# Lecture Notes: Reading a Nanobody Interface One Swap at a Time

The target is cellulose synthase subunit D from Nevskiaceae, possibly a single domain of it.

Target sequence: MPEEARSQMDPRSLDYLKQRRPSETVEPLLRALSAELATQVPEGQLRALAYLAGRRFGTQQSIGEIRTLVEFEAFANDVLGRLDWGWMSIEEGTGAVDILHGCAPLQRWFGDGGVPWAPGFFEGMYAEWMRQLGAGERLDVRQILGGTGSAEVMRFRLAHESSFGQ

Starting binder, a nanobody, with both chains numbered sequentially: QVQLVESGGGVVQAGGSLRLSCAASGSTSNIRVAAWYRQAPGNVRRLVAAIPVVLGITNYEDSVRGRFTISRDNAENTVSLQMNSLKPEDTAIYYCNVKVLSGGRGDEYDSWGQGTQVTVSS

Predicted structure:
Amino acid sequence: MPEEARSQMDPRSLDYLKQRRPSETVEPLLRALSAELATQVPEGQLRALAYLAGRRFGTQQSIGEIRTLVEFEAFANDVLGRLDWGWMSIEEGTGAVDILHGCAPLQRWFGDGGVPWAPGFFEGMYAEWMRQLGAGERLDVRQILGGTGSAEVMRFRLAHESSFGQ
Amino acid sequence: QVQLVESGGGVVQAGGSLRLSCAASGSTSNIRVAAWYRQAPGNVRRLVAAIPVVLGITNYEDSVRGRFTISRDNAENTVSLQMNSLKPEDTAIYYCNVKVLSGGRGDEYDSWGQGTQVTVSS
Repeated sequence: MPEEARSQMDPRSLDYLKQRRPSETVEPLLRALSAELATQVPEGQLRALAYLAGRRFGTQQSIGEIRTLVEFEAFANDVLGRLDWGWMSIEEGTGAVDILHGCAPLQRWFGDGGVPWAPGFFEGMYAEWMRQLGAGERLDVRQILGGTGSAEVMRFRLAHESSFGQ
Repeated sequence: QVQLVESGGGVVQAGGSLRLSCAASGSTSNIRVAAWYRQAPGNVRRLVAAIPVVLGITNYEDSVRGRFTISRDNAENTVSLQMNSLKPEDTAIYYCNVKVLSGGRGDEYDSWGQGTQVTVSS
């Protein structure tokens, strides 16, 4: 039972999966395209392109008049839920805001080869939404590896760009 | 509409401290970002510090980071700038600013105070 130590799936992920209605019409196309891109384009460039695509998507899904992080969570979860892109939650910290994002279908869409770069899309999407909430030019959103306790949950951090090291 | 009144400016010796205060009135629930700007003689108005209402993550001009602290009191609708370790180059007119949501489509406008003079003597 080696998976049981990692089977402490977040309860929010369990609830999401129980109600999900998957569509598989585009997955073979996305997987084939992702595989070819991985042979043609360096991973760092793919992640940068994904980030820009995420910012473009975030612009198209404008936040409007949101006055609290609870209202932002509701907006974001409405967008994600309509698209079957998983769930998200906010954790506030000193000088930073963390975003947990579970059940994003990145492996299903892009295969294992997409997992290293495809999270860049959500970095860009969240960065744009944070900008709309008033984040200054020197704040950015980047994935933080580890520390979620569940393999299907990603962590993204909004913080001053200098806090991410080089 | 939001109206802003600054106070707390004055003359202080280098190394000293001042606390600027900005009282906001009117439709204050629509404020998205509160900020302090400054304008030295012969220069353009520049951002000093900003605090977004929803996110709460402050931004500072590099030259004031670690010396100035912006803060906001929602109950009293005030935005303050604590200025420590003041230098002669901090001499300027300091302006309170808010970015205010107008309508429901993310339209914004700026509202400005009249400014308060800060003079740091050597």

Every structure and every binding effect in these notes was computed by a model, and none was measured in an experiment.

## 1. V54Y/L55W

Two neighbouring swaps in the binder's second CDR loop (CDR2) were made together. In the starting design, the first incumbent, Val54 lay against the target's Arg67, Thr68, Leu69 and Leu133. Leu55 was in contact with the target's Met130, Leu133, Ala135 and Leu158.

For the V54Y/L55W mutant, the interface with the target was predicted to bind worse, so the incumbent stood. The model could not place either new side chain reliably, which left no new contacts to read. Both swaps put a large aromatic ring where a mid-sized aliphatic group had been. Excess bulk may have been the problem, but the pair could not be separated.

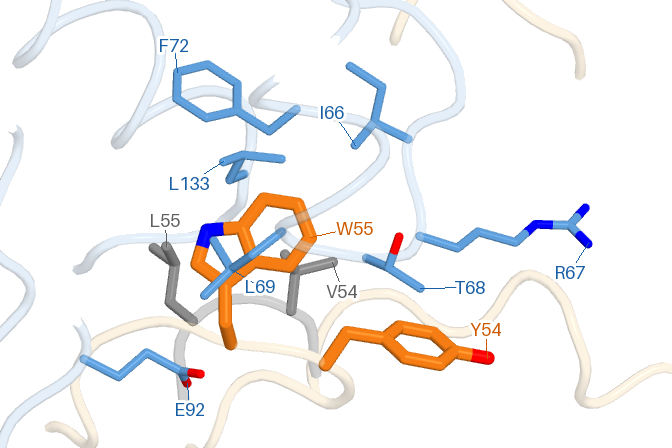
Close-up of V54Y/L55W laid onto the earlier design's pose, with old side chains in gray, new ones in orange and target residues, including Arg67, Leu69 and Leu133, in blue. Dashes in these pictures mark polar contacts in a single prediction; a bond that most other predictions lack is treated as absent in the text.

## 2. L55I

This mutant changed only Leu55 in CDR2, which touched the target's Met130, Leu133, Ala135 and Leu158.

Scored L55I. Verdict: a predicted gain. The swap was carried forward, and the incumbent now had Ile55. The new side chain met the same four target residues as the old one, so the contacts did not explain the improvement. Isoleucine is as greasy as leucine and the same size but branches differently, so a slightly better fit was a reasonable guess and no more.

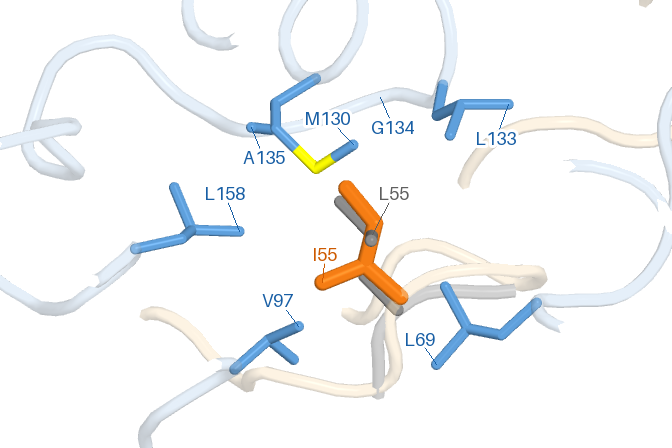
Close-up of L55I, with the target's Met130, Leu133, Ala135 and Leu158 among the residues drawn.

## 3. R32P/I57L

One swap fell in the first CDR loop (CDR1) and one in CDR2. In the incumbent, the side chain of Arg32 hydrogen-bonded to the backbone of the target's Gly64 and Ile66 and also lay against Leu133. Ile57 was surrounded by the target's Gly95, Ala96, Val97, Leu139 and Leu158.

Introduced into this binder, R32P/I57L was a large predicted setback for binding, and the incumbent was kept. Neither new residue had a trustworthy position in the model. Proline has no charge and no hydrogen-bonding side chain, so it could not have replaced what Arg32 did. That probably contributed, though the share due to I57L stayed unknown.

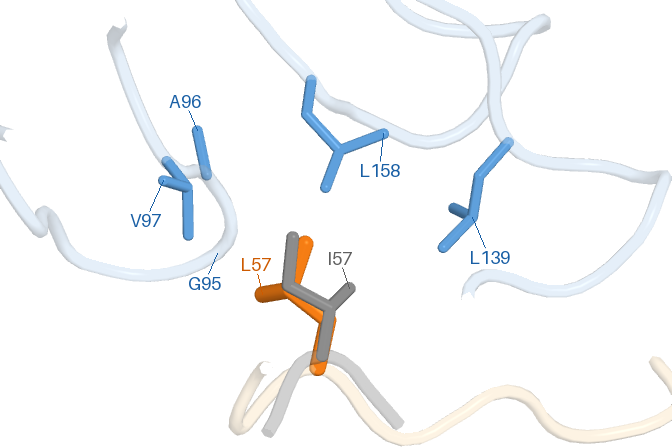
Close-up of I57L, with the target's Gly95, Ala96, Val97, Leu139 and Leu158 drawn.

## 4. R32L/L101A

Arg32 was changed again, this time alongside Leu101 in the third CDR loop (CDR3). Arg32 still held the backbone of the target's Gly64 and Ile66 and touched Leu133, while Leu101 rested on the target's Glu65.

For the R32L/L101A mutant, the interface with the target was predicted to bind worse, and the incumbent did not change. Leu32 made only faint contact with the target's Gln132, Leu133 and Gly134, and Ala101 kept no lasting contact at all. Leucine cannot form hydrogen bonds through its side chain, which likely mattered, but the smaller residue at 101 may have added to the loss.

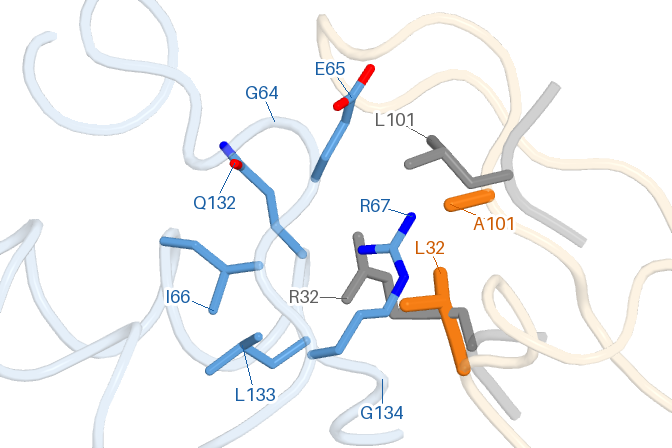
Close-up of R32L/L101A, with the target's Gly64, Glu65, Ile66 and Leu133 among the residues drawn.

## 5. R32H/P52S

Here Arg32, with its hydrogen bonds to the target's Gly64 and Ile66 backbone, was swapped together with Pro52 in CDR2, which sat against the target's Gly134.

Scored R32H/P52S. Verdict: a large predicted loss. The incumbent remained in place. The model offered no dependable position for His32 or Ser52. Histidine is shorter than arginine and less reliably charged, so it may not have reached the same partners. Because serine arrived at the same time, the result could not be assigned to either swap.

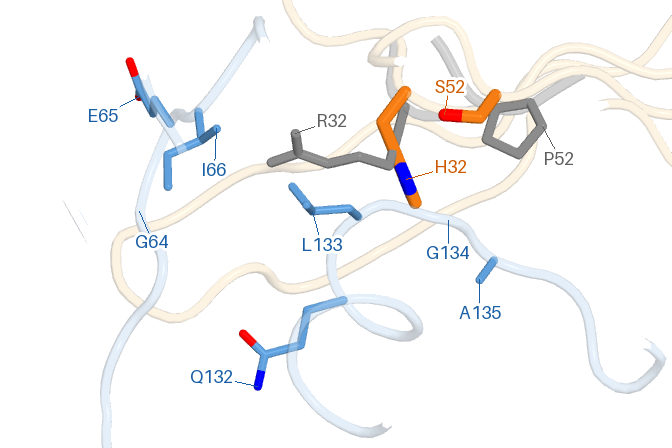
Close-up of R32H/P52S laid onto the earlier design's pose, with the target's Gly64, Ile66, Leu133 and Gly134 among the residues drawn.

## 6. R32Q/V33I

Both swaps were in CDR1. Arg32 had the contacts already described, and its neighbour Val33 touched the target's Gly134.

Introduced into this binder, R32Q/V33I was a large predicted setback for binding, and the incumbent held. Again, neither new side chain could be located with confidence. Glutamine can form hydrogen bonds, but it is shorter than arginine and uncharged, which suggested that polarity alone was not enough at position 32. V33I added a little bulk beside it, and its effect could not be separated.

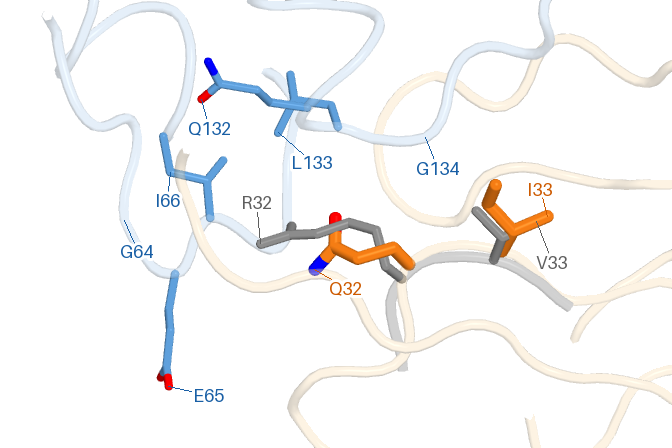
Close-up of R32Q/V33I, with the target's Gly64, Ile66, Leu133 and Gly134 among the residues drawn.

## 7. I57P

This mutant changed Ile57 alone. In the incumbent, that CDR2 residue touched the target's Gly95, Ala96, Val97, Leu139 and Leu158.

For the I57P mutant, the interface with the target was predicted to bind worse, and the incumbent stayed. Pro57 kept only Leu139, and the whole pose shifted. Ser29 of the binder lost a backbone hydrogen bond to the target's Arg67 and formed a new one to Glu65. Pro52 lost Gly134, while Ile55 exchanged Ala135 for Val97. The likely reason was the loss of most of the greasy contact around position 57.

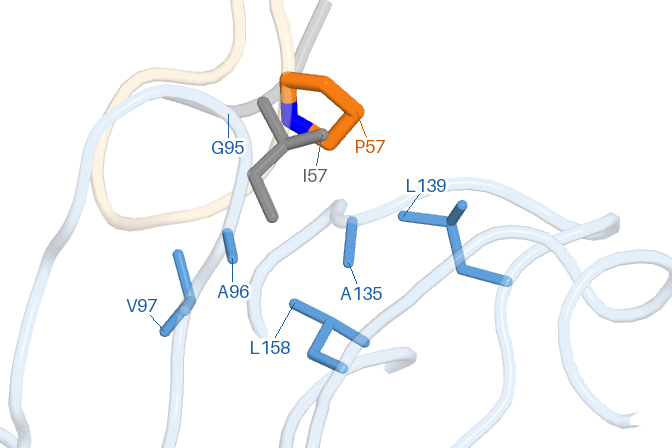
Close-up of I57P, with the target's Gly95, Ala96, Val97, Leu139 and Leu158 among the residues drawn.

## 8. I57G

The same residue, Ile57, was swapped for glycine, with the same five target neighbours at stake.

Scored I57G. Verdict: a predicted loss. The incumbent was unchanged. Gly57 had no stable contact with the target, and the pose moved. The binder's Leu101 reached the target's Gln132, and its Glu108 formed a salt bridge with Arg131. Against that, Ser29 lost its backbone hydrogen bond to Arg67, Arg32 lost its bond to the Ile66 backbone, and Ile55 lost Met130. Glycine has no side chain to fill a greasy site, and the new salt bridge apparently did not compensate.

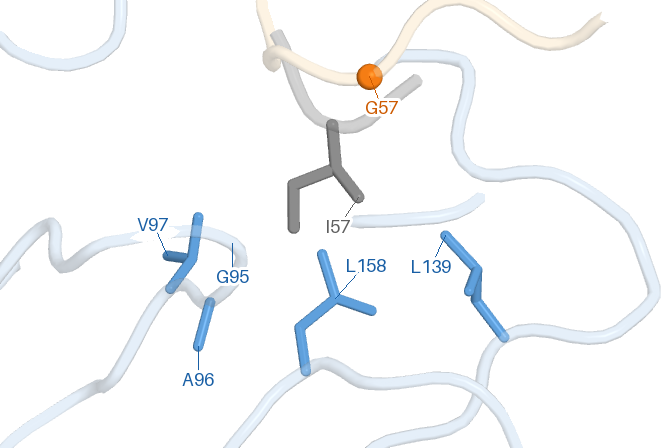
Close-up of I57G, with the target's Gly95, Ala96, Val97, Leu139 and Leu158 drawn.

## 9. N59Y

Asn59, near the end of CDR2, had only slight contact with the target's Arg138 and His160.

Introduced into this binder, N59Y was a predicted improvement for binding, and Tyr59 joined Ile55 in the incumbent. Tyr59 lay firmly against both Arg138 and His160. Nearby, Ile57 gained contact with His160, and the backbone of Thr58 hydrogen-bonded to the same target residue. There were costs: Ser29 lost its backbone hydrogen bond to Arg67, and the binder's Asp62 lost its salt bridge with Arg138. The larger aromatic surface of tyrosine probably outweighed them.

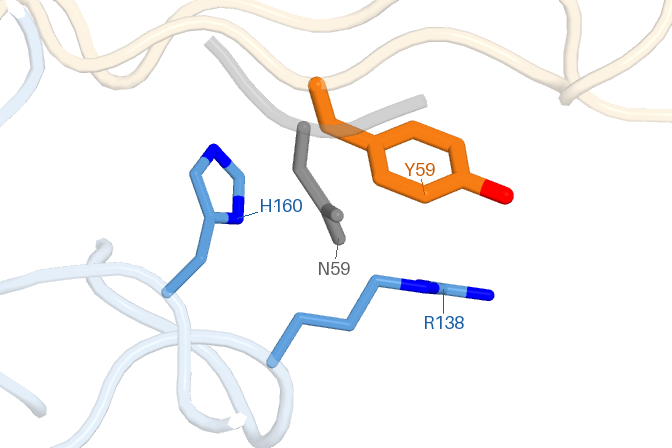
Close-up of N59Y, with the target's Arg138 and His160 drawn.

## 10. N30F/T58A

One swap was in CDR1 and one in CDR2. In the incumbent, Asn30 only grazed the target's Glu65, while Thr58 used its backbone to hydrogen-bond to His160.

For the N30F/T58A mutant, the interface with the target was predicted to bind better, and both swaps were carried forward. Phe30 made fuller contact with Glu65. Ala58 lost the bond to His160 and only brushed Leu139. Tyr59 gained Leu139, while Ile57 gave up His160. The greater surface of phenylalanine may have helped, but the two swaps were never tested apart, so neither earned the credit.

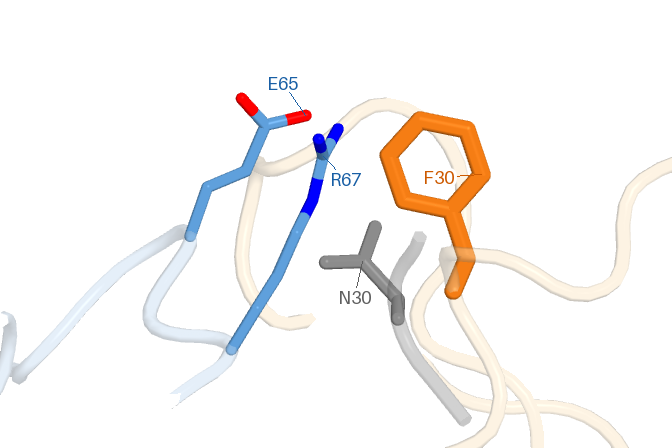
Close-up of N30F, with the target's Glu65 and Arg67 drawn.

## 11. Y59W/G103P

Tyr59, now touching the target's Ala135, Arg138 and Leu139, was swapped together with Gly103 in CDR3, which had no stable contact with the target.

Scored Y59W/G103P. Verdict: predicted neutral. The incumbent was retained. Trp59 kept Arg138 but not Ala135 or Leu139, and Pro103 was as detached from the target as Gly103 had been. One aromatic ring had replaced another, which may be why little changed, although opposing effects from the two swaps could not be excluded.

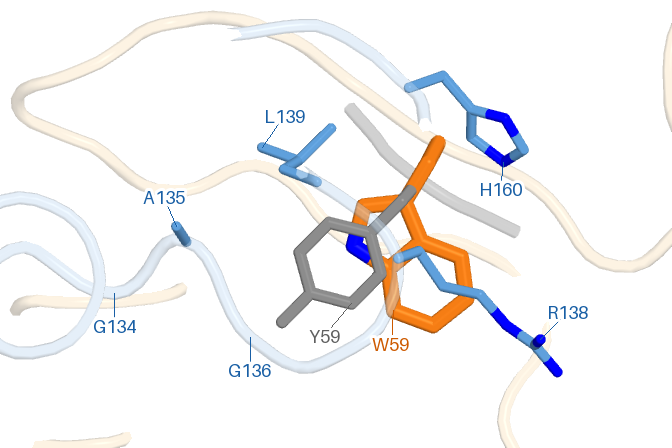
Close-up of Y59W, with the target's Ala135, Arg138 and Leu139 among the residues drawn.

## 12. F30N/R32W

Both swaps were in CDR1. F30N restored the starting residue in place of Phe30, which lay on the target's Glu65. R32W replaced the arginine that bonded to the Gly64 and Ile66 backbone.

Introduced into this binder, F30N/R32W was a large predicted setback for binding, and the incumbent survived intact. The model had no reliable position for Asn30 or Trp32. Tryptophan is bulky but uncharged, so it was probably a poor stand-in for arginine. The loss of Phe30 may also have counted.

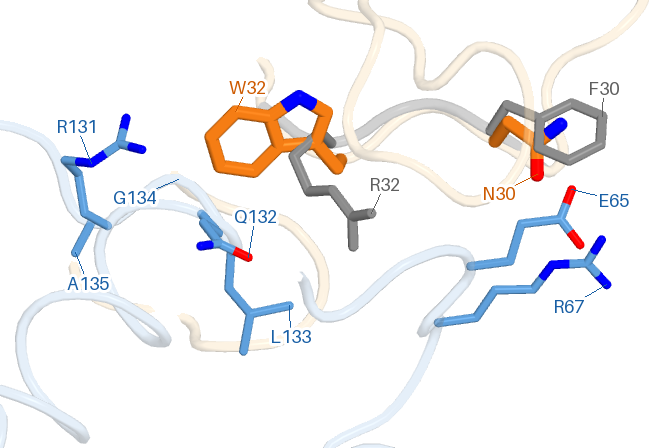
Close-up of F30N/R32W laid onto the earlier design's pose, with the target's Glu65, Arg67 and Leu133 among the residues drawn.

## 13. R32I

This mutant changed Arg32 alone, putting at risk its side-chain hydrogen bonds to the target's Gly64 and Ile66 backbone and its contact with Leu133.

For the R32I mutant, the interface with the target was predicted to bind much worse, and the incumbent stood. Ile32 could not be placed with confidence. With no second swap to share the blame, this was the clearest evidence on position 32. Isoleucine can offer greasy contact but neither charge nor hydrogen bonds, and that was the likely reason.

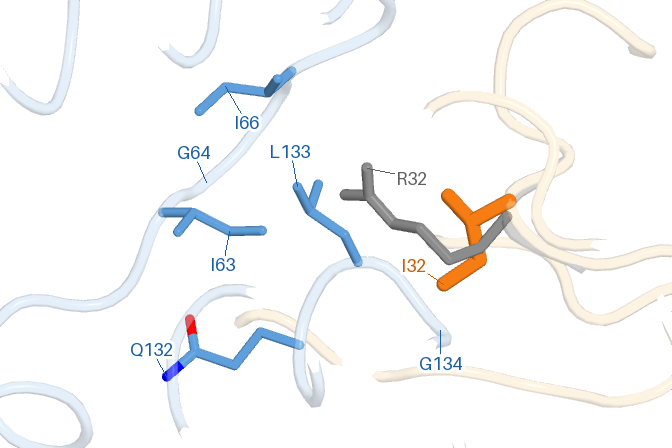
Close-up of R32I laid onto the earlier design's pose, with the target's Gly64, Ile66 and Leu133 among the residues drawn.

## 14. Y59N

Tyr59, in contact with the target's Ala135, Arg138 and Leu139, was returned to the starting asparagine, with every other residue of the incumbent left alone.

Scored Y59N. Verdict: a predicted loss. Tyr59 stayed in the incumbent. Asn59 made only light contact with the target's Gly136, Arg138 and Leu139. Asparagine is smaller and lacks an aromatic ring, so it probably covered too little of this surface.

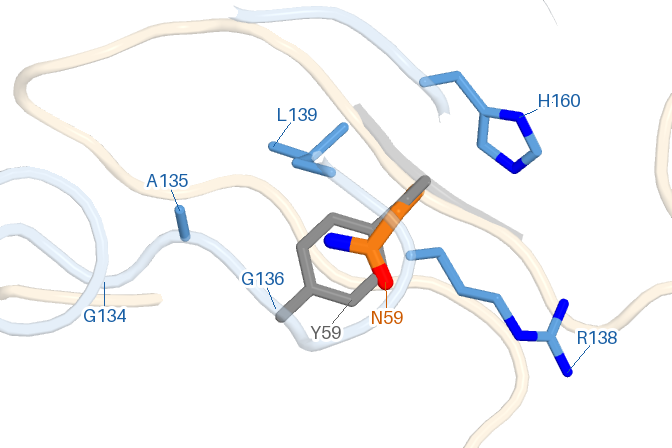
Close-up of Y59N, with the target's Ala135, Gly136, Arg138 and Leu139 among the residues drawn.

## 15. I55L/I57Y

Two CDR2 isoleucines were swapped. Ile55 touched the target's Met130, Leu133, Ala135 and Leu158, and Ile57 touched Gly95, Ala96, Val97, Leu139 and Leu158.

Introduced into this binder, I55L/I57Y was a large predicted setback for binding, and the incumbent was kept. Leu55 held all four of its predecessor's contacts. Tyr57 lost Val97 and Leu158 but gained Ala159 and a side-chain hydrogen bond to the His160 backbone. Tyr59 turned from Arg138 toward Gly136, with hydrogen bonds to the backbone of Gly134 and Gly136. Phe30 lost Glu65, and Arg32 lost its bond to Ile66. Tyrosine's bulk and polarity may have suited the greasy site poorly, but the contacts alone did not account for so large a drop.

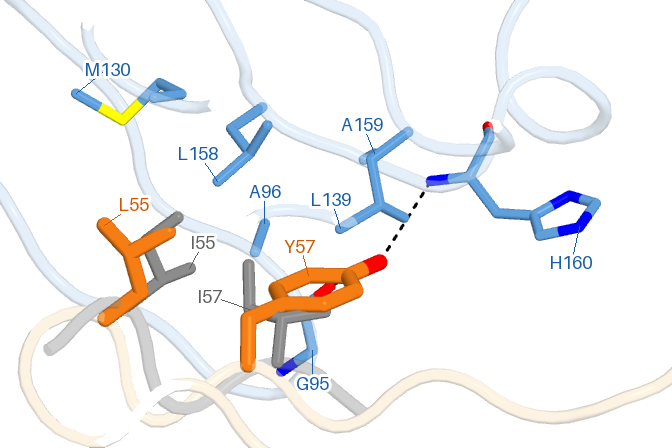
Close-up of I55L/I57Y, with the target's Ala96, Leu139, Leu158 and His160 among the residues drawn.

## 16. P52K/Y59A

Pro52, resting on the target's Gly134, and Tyr59, resting on Ala135, Arg138 and Leu139, were swapped together.

For the P52K/Y59A mutant, the interface with the target was predicted to bind much worse, leaving the incumbent as it was. Neither Lys52 nor Ala59 had a dependable position. Alanine removed the aromatic ring, while lysine brought a positive charge into a region that includes the target's Arg138. Either could have hurt, and the pair did not show which mattered more.

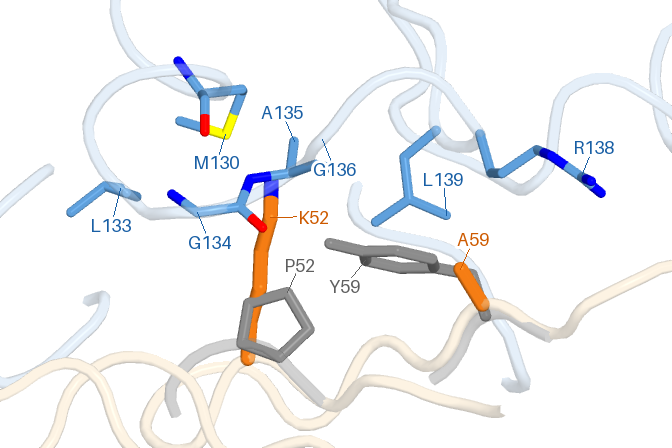
Close-up of P52K/Y59A laid onto the earlier design's pose, with the target's Gly134, Ala135, Arg138 and Leu139 among the residues drawn.

## 17. L101I

Leu101 in CDR3 was changed alone. In the incumbent it made only marginal contact with the target's Gly64 and Glu65.

Scored L101I. Verdict: predicted neutral. The incumbent was not replaced. Ile101 still skimmed Glu65 but no longer reached Gly64. Tyr59 gained Gly136, and the backbone of the binder's Gly104 hydrogen-bonded to Glu65. Exchanging two greasy residues of equal size at a lightly used position would be expected to change little.

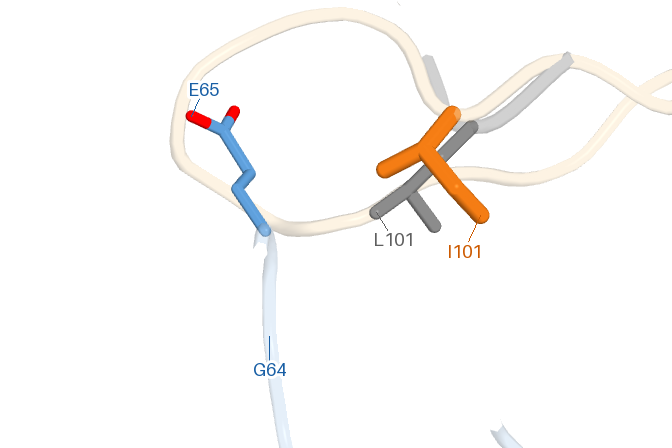
Close-up of L101I, with the target's Gly64 and Glu65 drawn.

## The final design

The overall best was the N30F/T58A mutant from the tenth trial, which also carried L55I and N59Y. It was predicted to bind far better than the starting design, with moderate confidence in its modelled interface.

Final binder sequence: QVQLVESGGGVVQAGGSLRLSCAASGSTSFIRVAAWYRQAPGNVRRLVAAIPVVIGIAYYEDSVRGRFTISRDNAENTVSLQMNSLKPEDTAIYYCNVKVLSGGRGDEYDSWGQGTQVTVSS

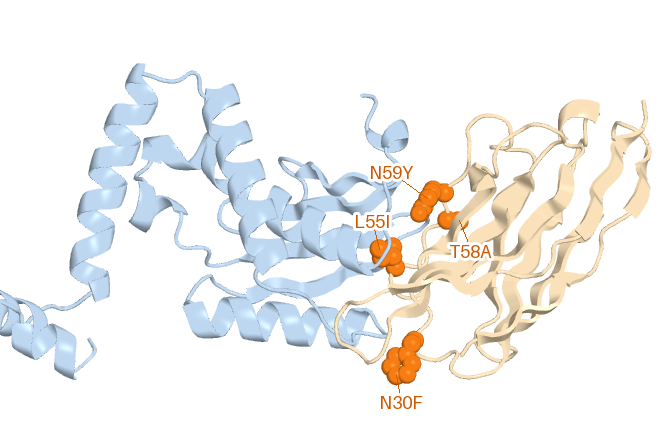
The whole final complex, with the target in pale blue, the binder in pale orange and the side chains that differ from the start shown as orange spheres.

## What this target wants from a binder

The predictions favored an arginine at position 32, where its side chain could bond to the backbone of the target's Gly64 and Ile66. All six replacements were predicted to be worse. Only isoleucine was tested alone, but it fell far behind, so greasy, aromatic or merely polar substitutes are best avoided.

Position 57 favored isoleucine against the target's Ala96, Val97, Leu139 and Leu158. Proline and glycine each lost ground alone, while leucine and tyrosine failed only in pairs. Position 55 also favored isoleucine: it beat leucine directly, and tryptophan failed alongside a second swap.

Position 59 favored an aromatic side chain near the target's Arg138 and Leu139. Tyrosine beat asparagine in both directions, and tryptophan looked equivalent, though it was tested with a second swap. Small residues are a poor choice there.

Elsewhere the evidence was thinner. Phenylalanine at 30 appeared in the best design but was never separated from its partners. Val33, Pro52 and Val54 were changed only in losing pairs, so keeping them is the cautious choice. Position 101 tolerated isoleucine, and its part in the loss with alanine stayed unclear.